# Minibinder mutations against an archaeal HEPN domain-containing protein

The target is a HEPN domain-containing protein from Archaea.

Target sequence: MIVEKAREWLKKAETDLKVANILIREGIYDYSLFHSQQAVEKYLKAFLTYHNKPFGKTHNIPLLLSLCAEIDQSFEDLLKLDFSILFPLGVTIRYPIGREVTEDEAKEAIEIAEKVREFILRKTG

Starting binder sequence: QEKLTRSAPFLLRLLKLQFKQLKKDAKKYGMSKEEFKEELKENFGPEKLEKQFKQISGGKNPELFVKEMKDYMKKEVGFDFDFFEEENQ

All structures and effects described here are predicted, and none comes from a binding measurement.

## 1. F10I/L11E/Q52G/S57D

The F10I/L11E/Q52G/S57D mutant is predicted to be a weaker binder than the baseline, which is the starting design. In that design, binder F10 and L11 on helix 1 cover a largely nonpolar target patch around P62, L63, L65 and L79. Binder Q52 rests on target L63, and binder S57 hydrogen-bonds to target E70. The mutant has no reliable pose. Acids beside the nonpolar patch and E70 are plausible liabilities, but the mutations cannot be judged separately, and none is kept.

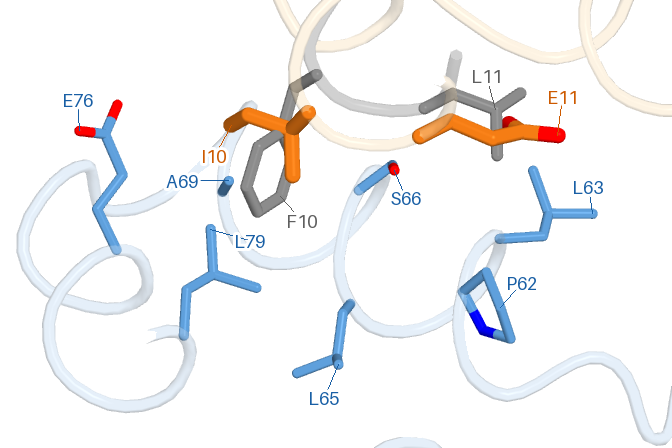
F10I and L11E near target P62, L63, L65 and L79, with old side chains in gray, new ones in orange and target residues in blue. Only one of the repeated predictions is pictured each time, with dashes for its possible hydrogen bonds; the description keeps to bonds found in a majority of the models.

## 2. L11Q/Y29D/M31R/E35W

The L11Q/Y29D/M31R/E35W mutant is predicted to bind the target far worse. In the baseline, binder L11 lies against target P62, L63 and S66, while binder Y29 packs on target I97 and R99 and hydrogen-bonds to the latter. Binder M31 and E35 make little or no contact. The mutant cannot be placed with confidence. Losing nonpolar surface at both 11 and 29 may be responsible, though neither change is isolated. The set is dropped.

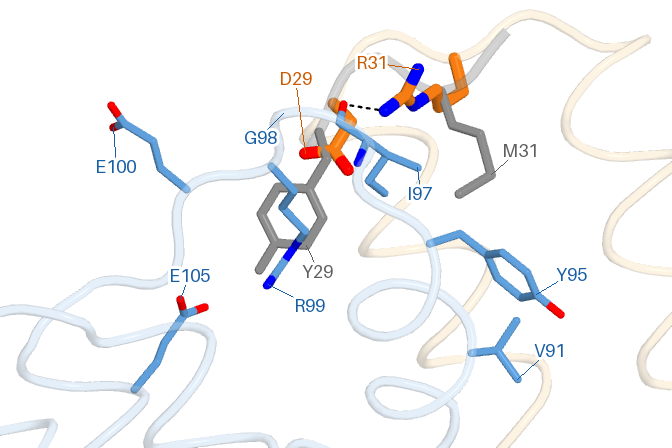
Y29D and M31R beside target V91, Y95, I97 and R99.

## 3. E39V

Against the baseline, E39V roughly ties on predicted affinity. Binder E39, on helix 2, forms a salt bridge with target R94 and leans on target Y95. Valine gives up the bridge but still touches the ring, and binder I56 picks up target L63. In this background, packing seems to make up for the lost charge pair. The baseline keeps E39.

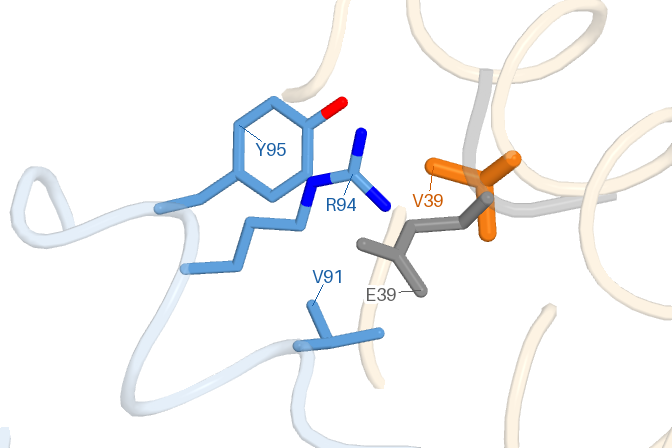
E39V next to target V91, R94 and Y95.

## 4. S7D/L15F/K28M/E35D

Modelled binding is far looser for S7D/L15F/K28M/E35D than for the baseline. Binder S7 hydrogen-bonds to target E70, so aspartate would put like charges side by side. Binder K28 pairs with target E105, which methionine cannot do, although it also sits near the positive target R99. Binder L15 and E35 only graze the target. With no dependable pose and several changes at once, the cause stays open, and the set is discarded.

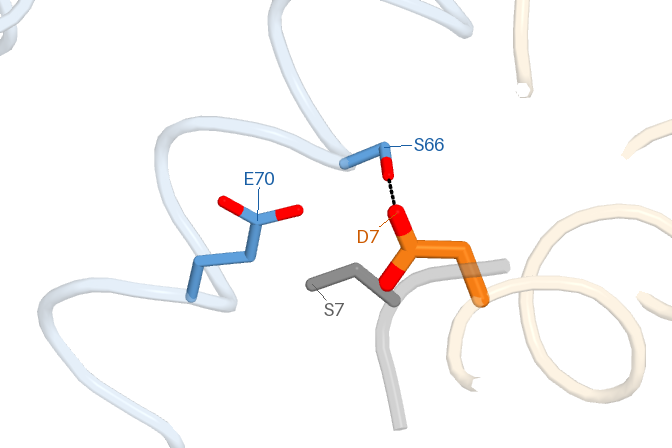
S7D beside target S66 and E70.

## 5. D25E

The D25E mutant is predicted to be much the same as the baseline in binding. Binder D25, on helix 1, just brushes target P88. The longer glutamate reaches target L89 and R99 and forms a salt bridge with the arginine. An exposed bridge may only repay the cost of shedding water and ordering flexible side chains. D25 stays.

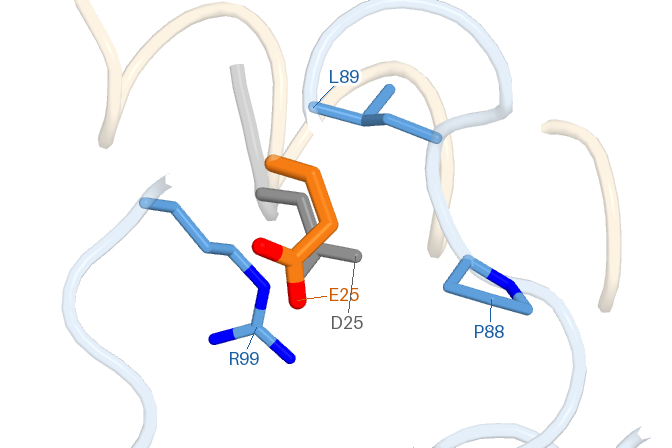
D25E with target P88, L89 and R99.

## 6. L14I

The L14I mutant is expected to bind the target far worse. Binder L14 sits on helix 1 among target P62, L65 and L79, and with isoleucine there is no trustworthy pose. The two residues match in size and are both nonpolar, so shape is the likely issue: isoleucine branches next to the backbone and may not fit the same hollow. L14 is retained.

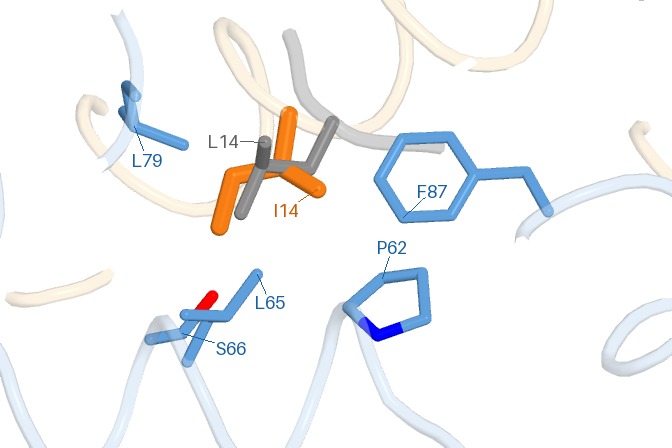
L14I among target P62, L65, L79 and F87.

## 7. Q52M

Against the baseline, Q52M wins on predicted affinity. Binder Q52, on helix 3, packs on target L63, and methionine keeps that contact while extending to target N60. A flexible nonpolar chain is probably a better neighbor for leucine than an amide is. Elsewhere, binder Q18 gains a hydrogen bond to target N60, and binder Y29 and M31 settle on target T92 and Y95, respectively. Q52M enters the baseline.

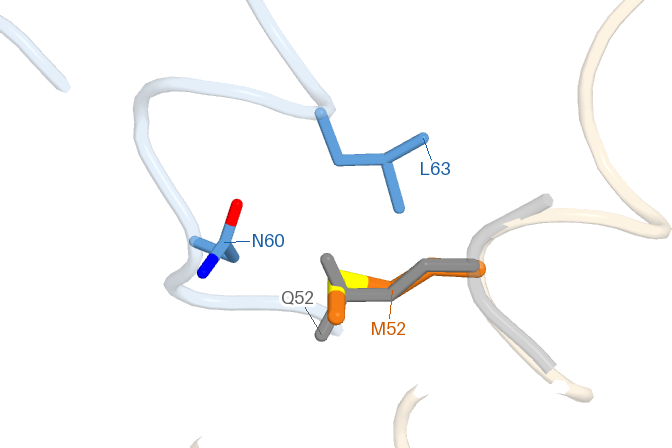
Q52M against target N60 and L63.

## 8. Q21G

Binding is computed to be looser with Q21G than with the new baseline. Binder Q21, on helix 1, hydrogen-bonds to target S84 and packs on S84 and P88. Glycine hardly reaches either, and a new contact from binder D25 to target P88 does not compensate. Both the missing side chain and glycine's tendency to destabilize helices could contribute. The mutation is dropped.

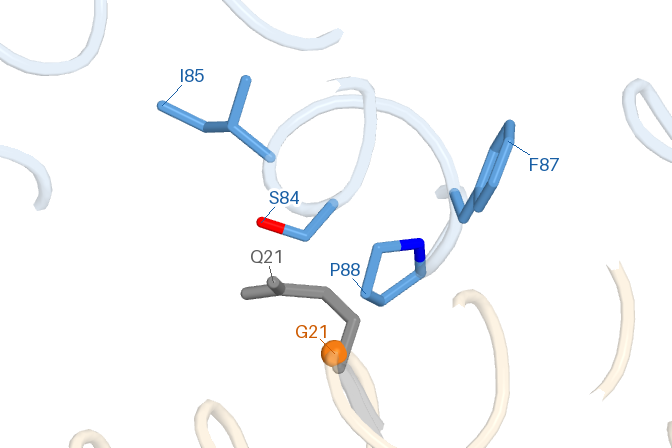
Q21G facing target S84, I85, F87 and P88.

## 9. L15Q

The L15Q mutant is predicted to be a far weaker binder than the baseline. Binder L15, on helix 1, rests on target P62, and the glutamine version yields no convincing pose. That modest contact does not fully explain so large a loss. The leucine may also shield the neighboring interface from water or support the binder's own fold. L15 stays.

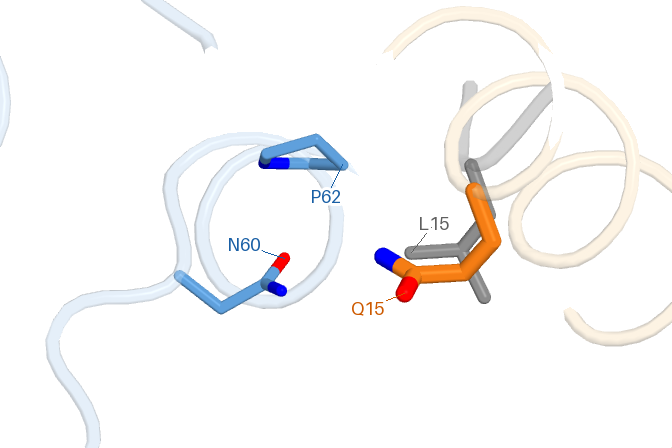
L15Q near target N60 and P62.

## 10. L14F

The L14F mutant binds the target far worse in the prediction. Phenylalanine keeps the leucine's contacts with target P62, L65 and L79 and adds F83. Despite some gains nearby, binder F10 loses target S66, binder L17 loses target F87, and binder Q18 loses its hydrogen bond to target N60. The larger ring appears to shift helix 1. Together with L14I, this suggests a site closely fitted to leucine, which is kept.

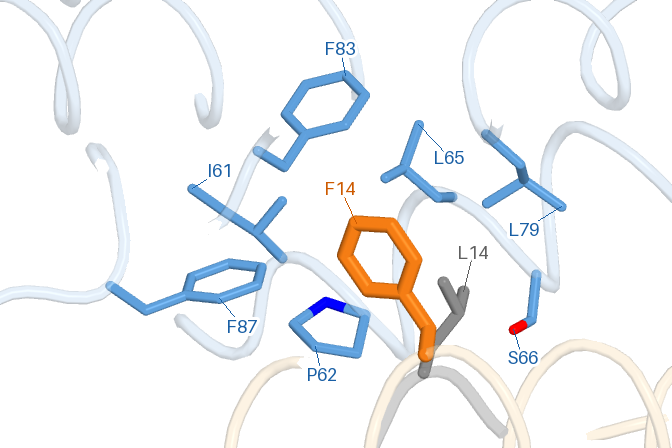
L14F among target P62, L65, L79, F83 and F87.

## 11. Q18L

Against the baseline, Q18L loses heavily on predicted affinity. Binder Q18, on helix 1, hydrogen-bonds to target N60 and packs on P62 and F87. Leucine holds on to F87 alone, while binder L17 and Q21 slip off target F87 and P88, respectively. The amide probably helps position the helix, a job that a purely nonpolar side chain does less well. Q18 remains.

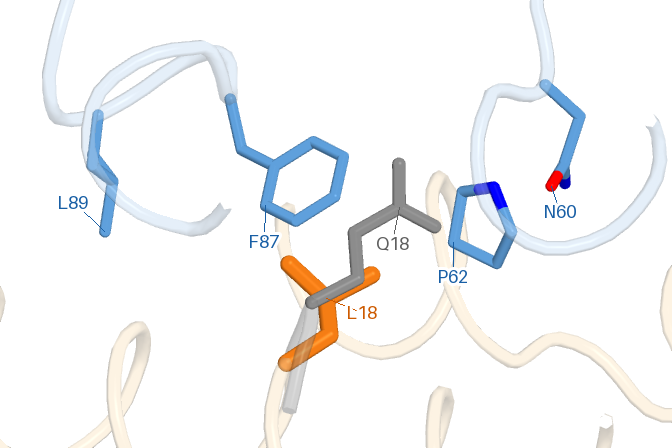
Q18L beside target N60, P62 and F87.

## 12. Q55M

Modelled binding is tighter for Q55M than for the baseline. Binder Q55, on helix 3, lies on target L63, whereas methionine turns to the ring of target F55, a suitable partner for its sulfur-containing chain. Binder I56 gains packing on target S66, L67 and E70, and the side chain of binder S57 loses its hydrogen bond to target E70. The added packing presumably outweighs that loss. Q55M joins Q52M in the baseline.

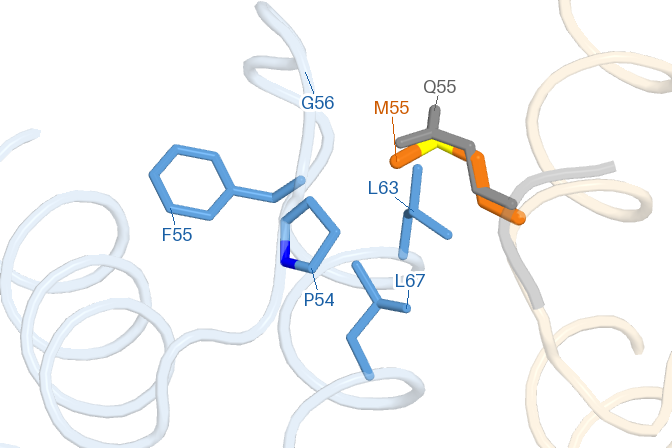
Q55M near target F55, L63 and L67.

## 13. S57E

The S57E mutant is predicted to be a weaker binder than this baseline. Binder S57, in the loop after helix 3, hydrogen-bonds to target E70 through its backbone. Glutamate preserves that bond but brings a negative charge close to E70, and binder I56 loses target S66. Repulsion is the likely cause, and a new hydrogen bond from binder R6 to target Q73 does not offset it. S57 stays.

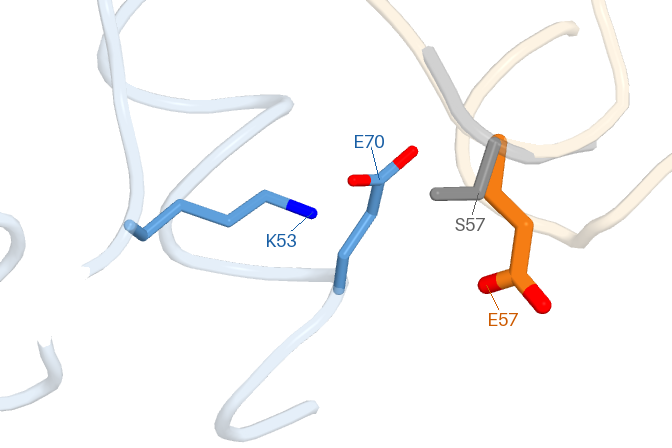
S57E beside target K53 and E70.

## 14. E39V

On the Q52M/Q55M baseline, the E39V mutant is predicted to bind the target worse. Here binder E39 hydrogen-bonds to target Y95 as well as packing on it and pairing with target R94. Valine makes no lasting contact, and binder Q21 and I56 also lose some packing. The same mutation was neutral in mutant 3, perhaps because glutamate had no bond to Y95 then and valine still reached the ring. E39 is kept.

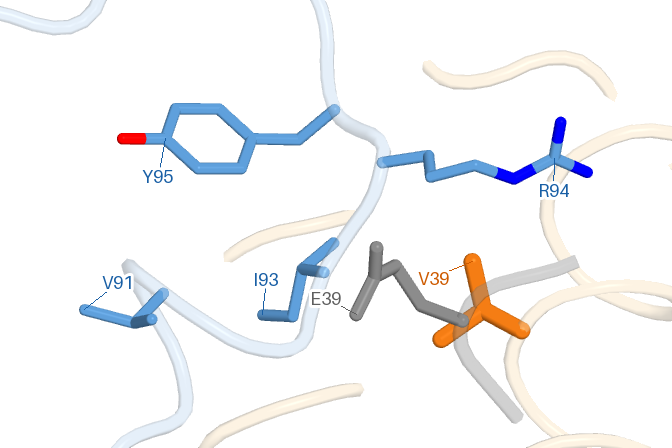
E39V facing target V91, R94 and Y95.

## 15. S57G

Against the baseline, S57G is about even on predicted affinity. The backbone hydrogen bond to target E70 disappears, and binder I56 loses target S66 and E70. In exchange, binder Y29 and M31 reach target V91, and binder M55 reaches target L63. Set beside S57E, this suggests that avoiding a negative charge here matters more than keeping the bond. The baseline is unchanged.

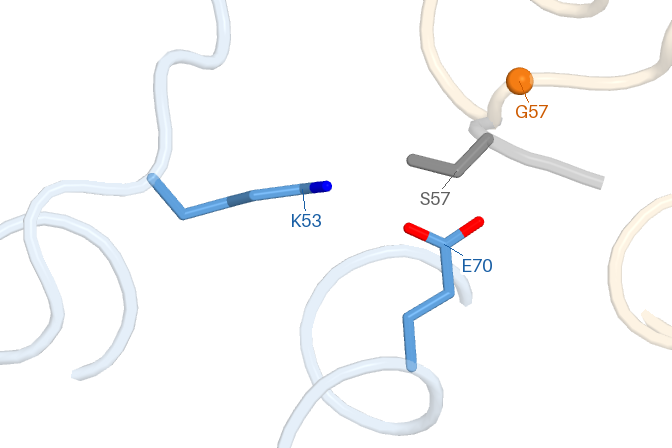
S57G near target K53 and E70.

## 16. L11I

Binding is computed to be far looser with L11I than with the baseline. Binder L11 spans target P62, L63 and S66, but isoleucine misses P62. Other contacts reshuffle, with binder F10 gaining target L65, binder Q21 trading target I85 for F87, and binder I56 losing target S66. As at position 14, leucine's shape seems to matter along with its nonpolar character. L11 is retained.

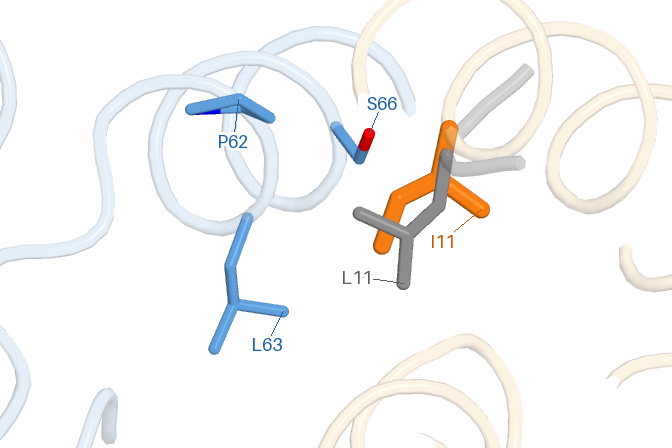
L11I against target P62, L63 and S66.

## 17. E39L

The E39L mutant is expected to be a weaker binder than the baseline. Leucine packs on target V91 and Y95 but can form neither the salt bridge to R94 nor the hydrogen bond to Y95. Binder I56 also lets go of target S66, L67 and E70, though binder Q18 and S57 gain hydrogen bonds. In this background, nonpolar contact apparently cannot replace the glutamate's polar interactions. E39 stays.

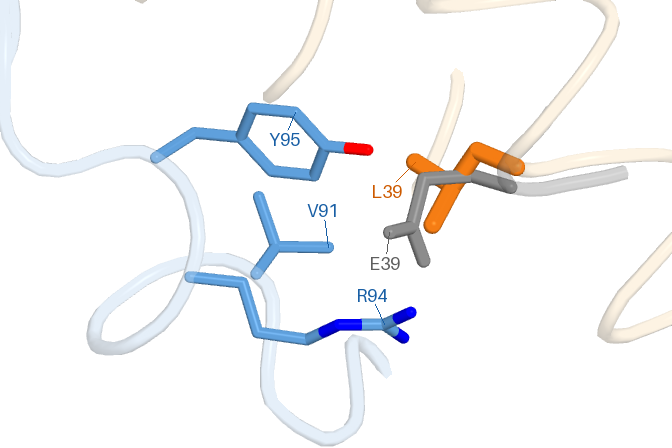
E39L with target V91, R94 and Y95.

## 18. L4V/L15I/Q21A/S57A

The L4V/L15I/Q21A/S57A mutant is predicted to bind the target worse. On the binder, V4 loses the leucine's contact with target E70, and I15 only skims target P62. Binder A21 keeps target S84 and P88 but not I85, and binder A57 preserves the backbone bond to target E70. Several small packing losses may add up, but no one mutation can be singled out. None is carried forward.

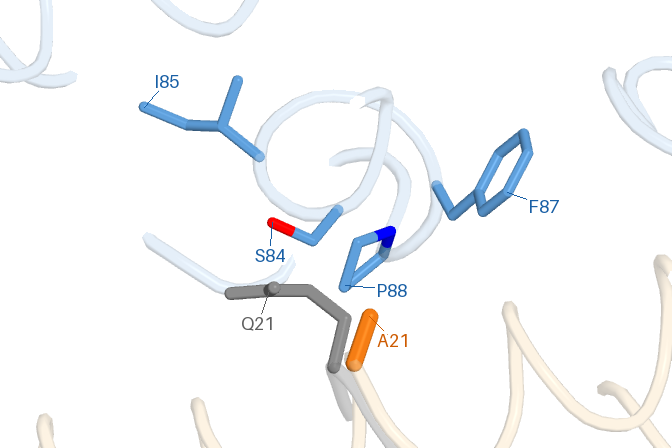
Q21A facing target S84, I85, F87 and P88.

## 19. L17M/G45S/I56L/K60D

Against the baseline, L17M/G45S/I56L/K60D wins on predicted affinity. Binder M17 keeps the leucine's contact with target F87 and adds S84. Binder L56 touches target L63, S66, L67 and E70 more lightly than isoleucine did, and binder loop positions 45 and 60 make no steady contact before or after. Elsewhere, binder Y29 gains a backbone hydrogen bond with target G98, and binder M31 and M55 reach target V91 and L63, respectively. The longer reach of M17 may help, but the gain belongs to the whole set, which is kept.

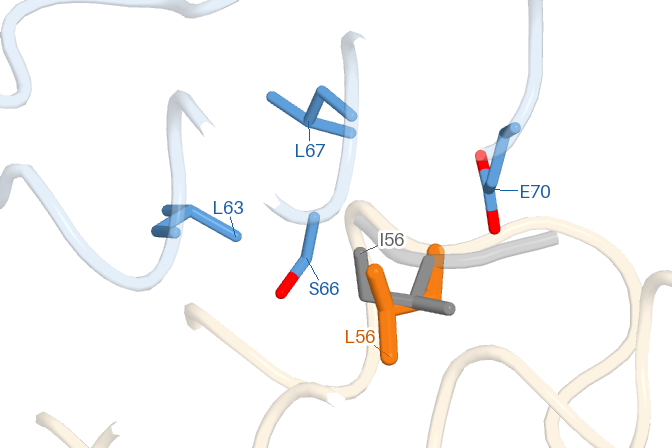
I56L beside target L63, S66, L67 and E70.

## Final design

The best design is L17M/G45S/Q52M/Q55M/I56L/K60D. It has a confidently modelled interface and is predicted to bind far better than the starting design.

Final binder sequence: QEKLTRSAPFLLRLLKMQFKQLKKDAKKYGMSKEEFKEELKENFSPEKLEKMFKMLSGGDNPELFVKEMKDYMKKEVGFDFDFFEEENQ

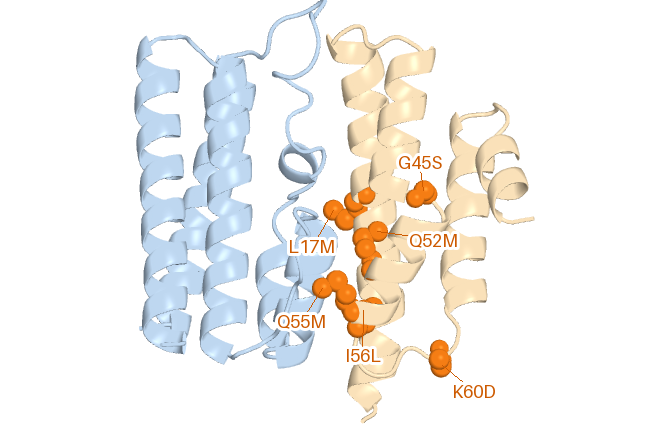
The whole final complex, with the target in pale blue, the binder in pale orange and side chains that differ from the start as orange spheres.

## What this target wants from a binder

The predictions favor a helix laid closely over target P62, L63, L65, L79 and F87. Binder L11, L14 and L15 carry this face, alongside F10. Leucine is preferred at 11 and 14, where even isoleucine is costly, and a larger ring at 14 or a polar amide at 15 is also best avoided.

Beside that patch, the models favor glutamine at binder 18, bonding to target N60, and glutamine over glycine at binder 21, against target S84 and P88. Methionines at binder 52 and 55, covering target N60, L63 and F55, each improve predicted binding on their own. Methionine at binder 17 is supported only as part of a set.

On the target loop from V91 to V101, binder Y29 and M31 supply packing, though neither is tested alone. Once both helix 3 methionines are present, the predictions favor glutamate over valine or leucine at binder 39, facing target R94 and Y95. Near target E70, they favor a small neutral residue at binder 57 over an acid. Extra contacts alone are a poor guide, since neither a salt bridge from binder 25 nor a deeper ring at binder 14 improves predicted binding.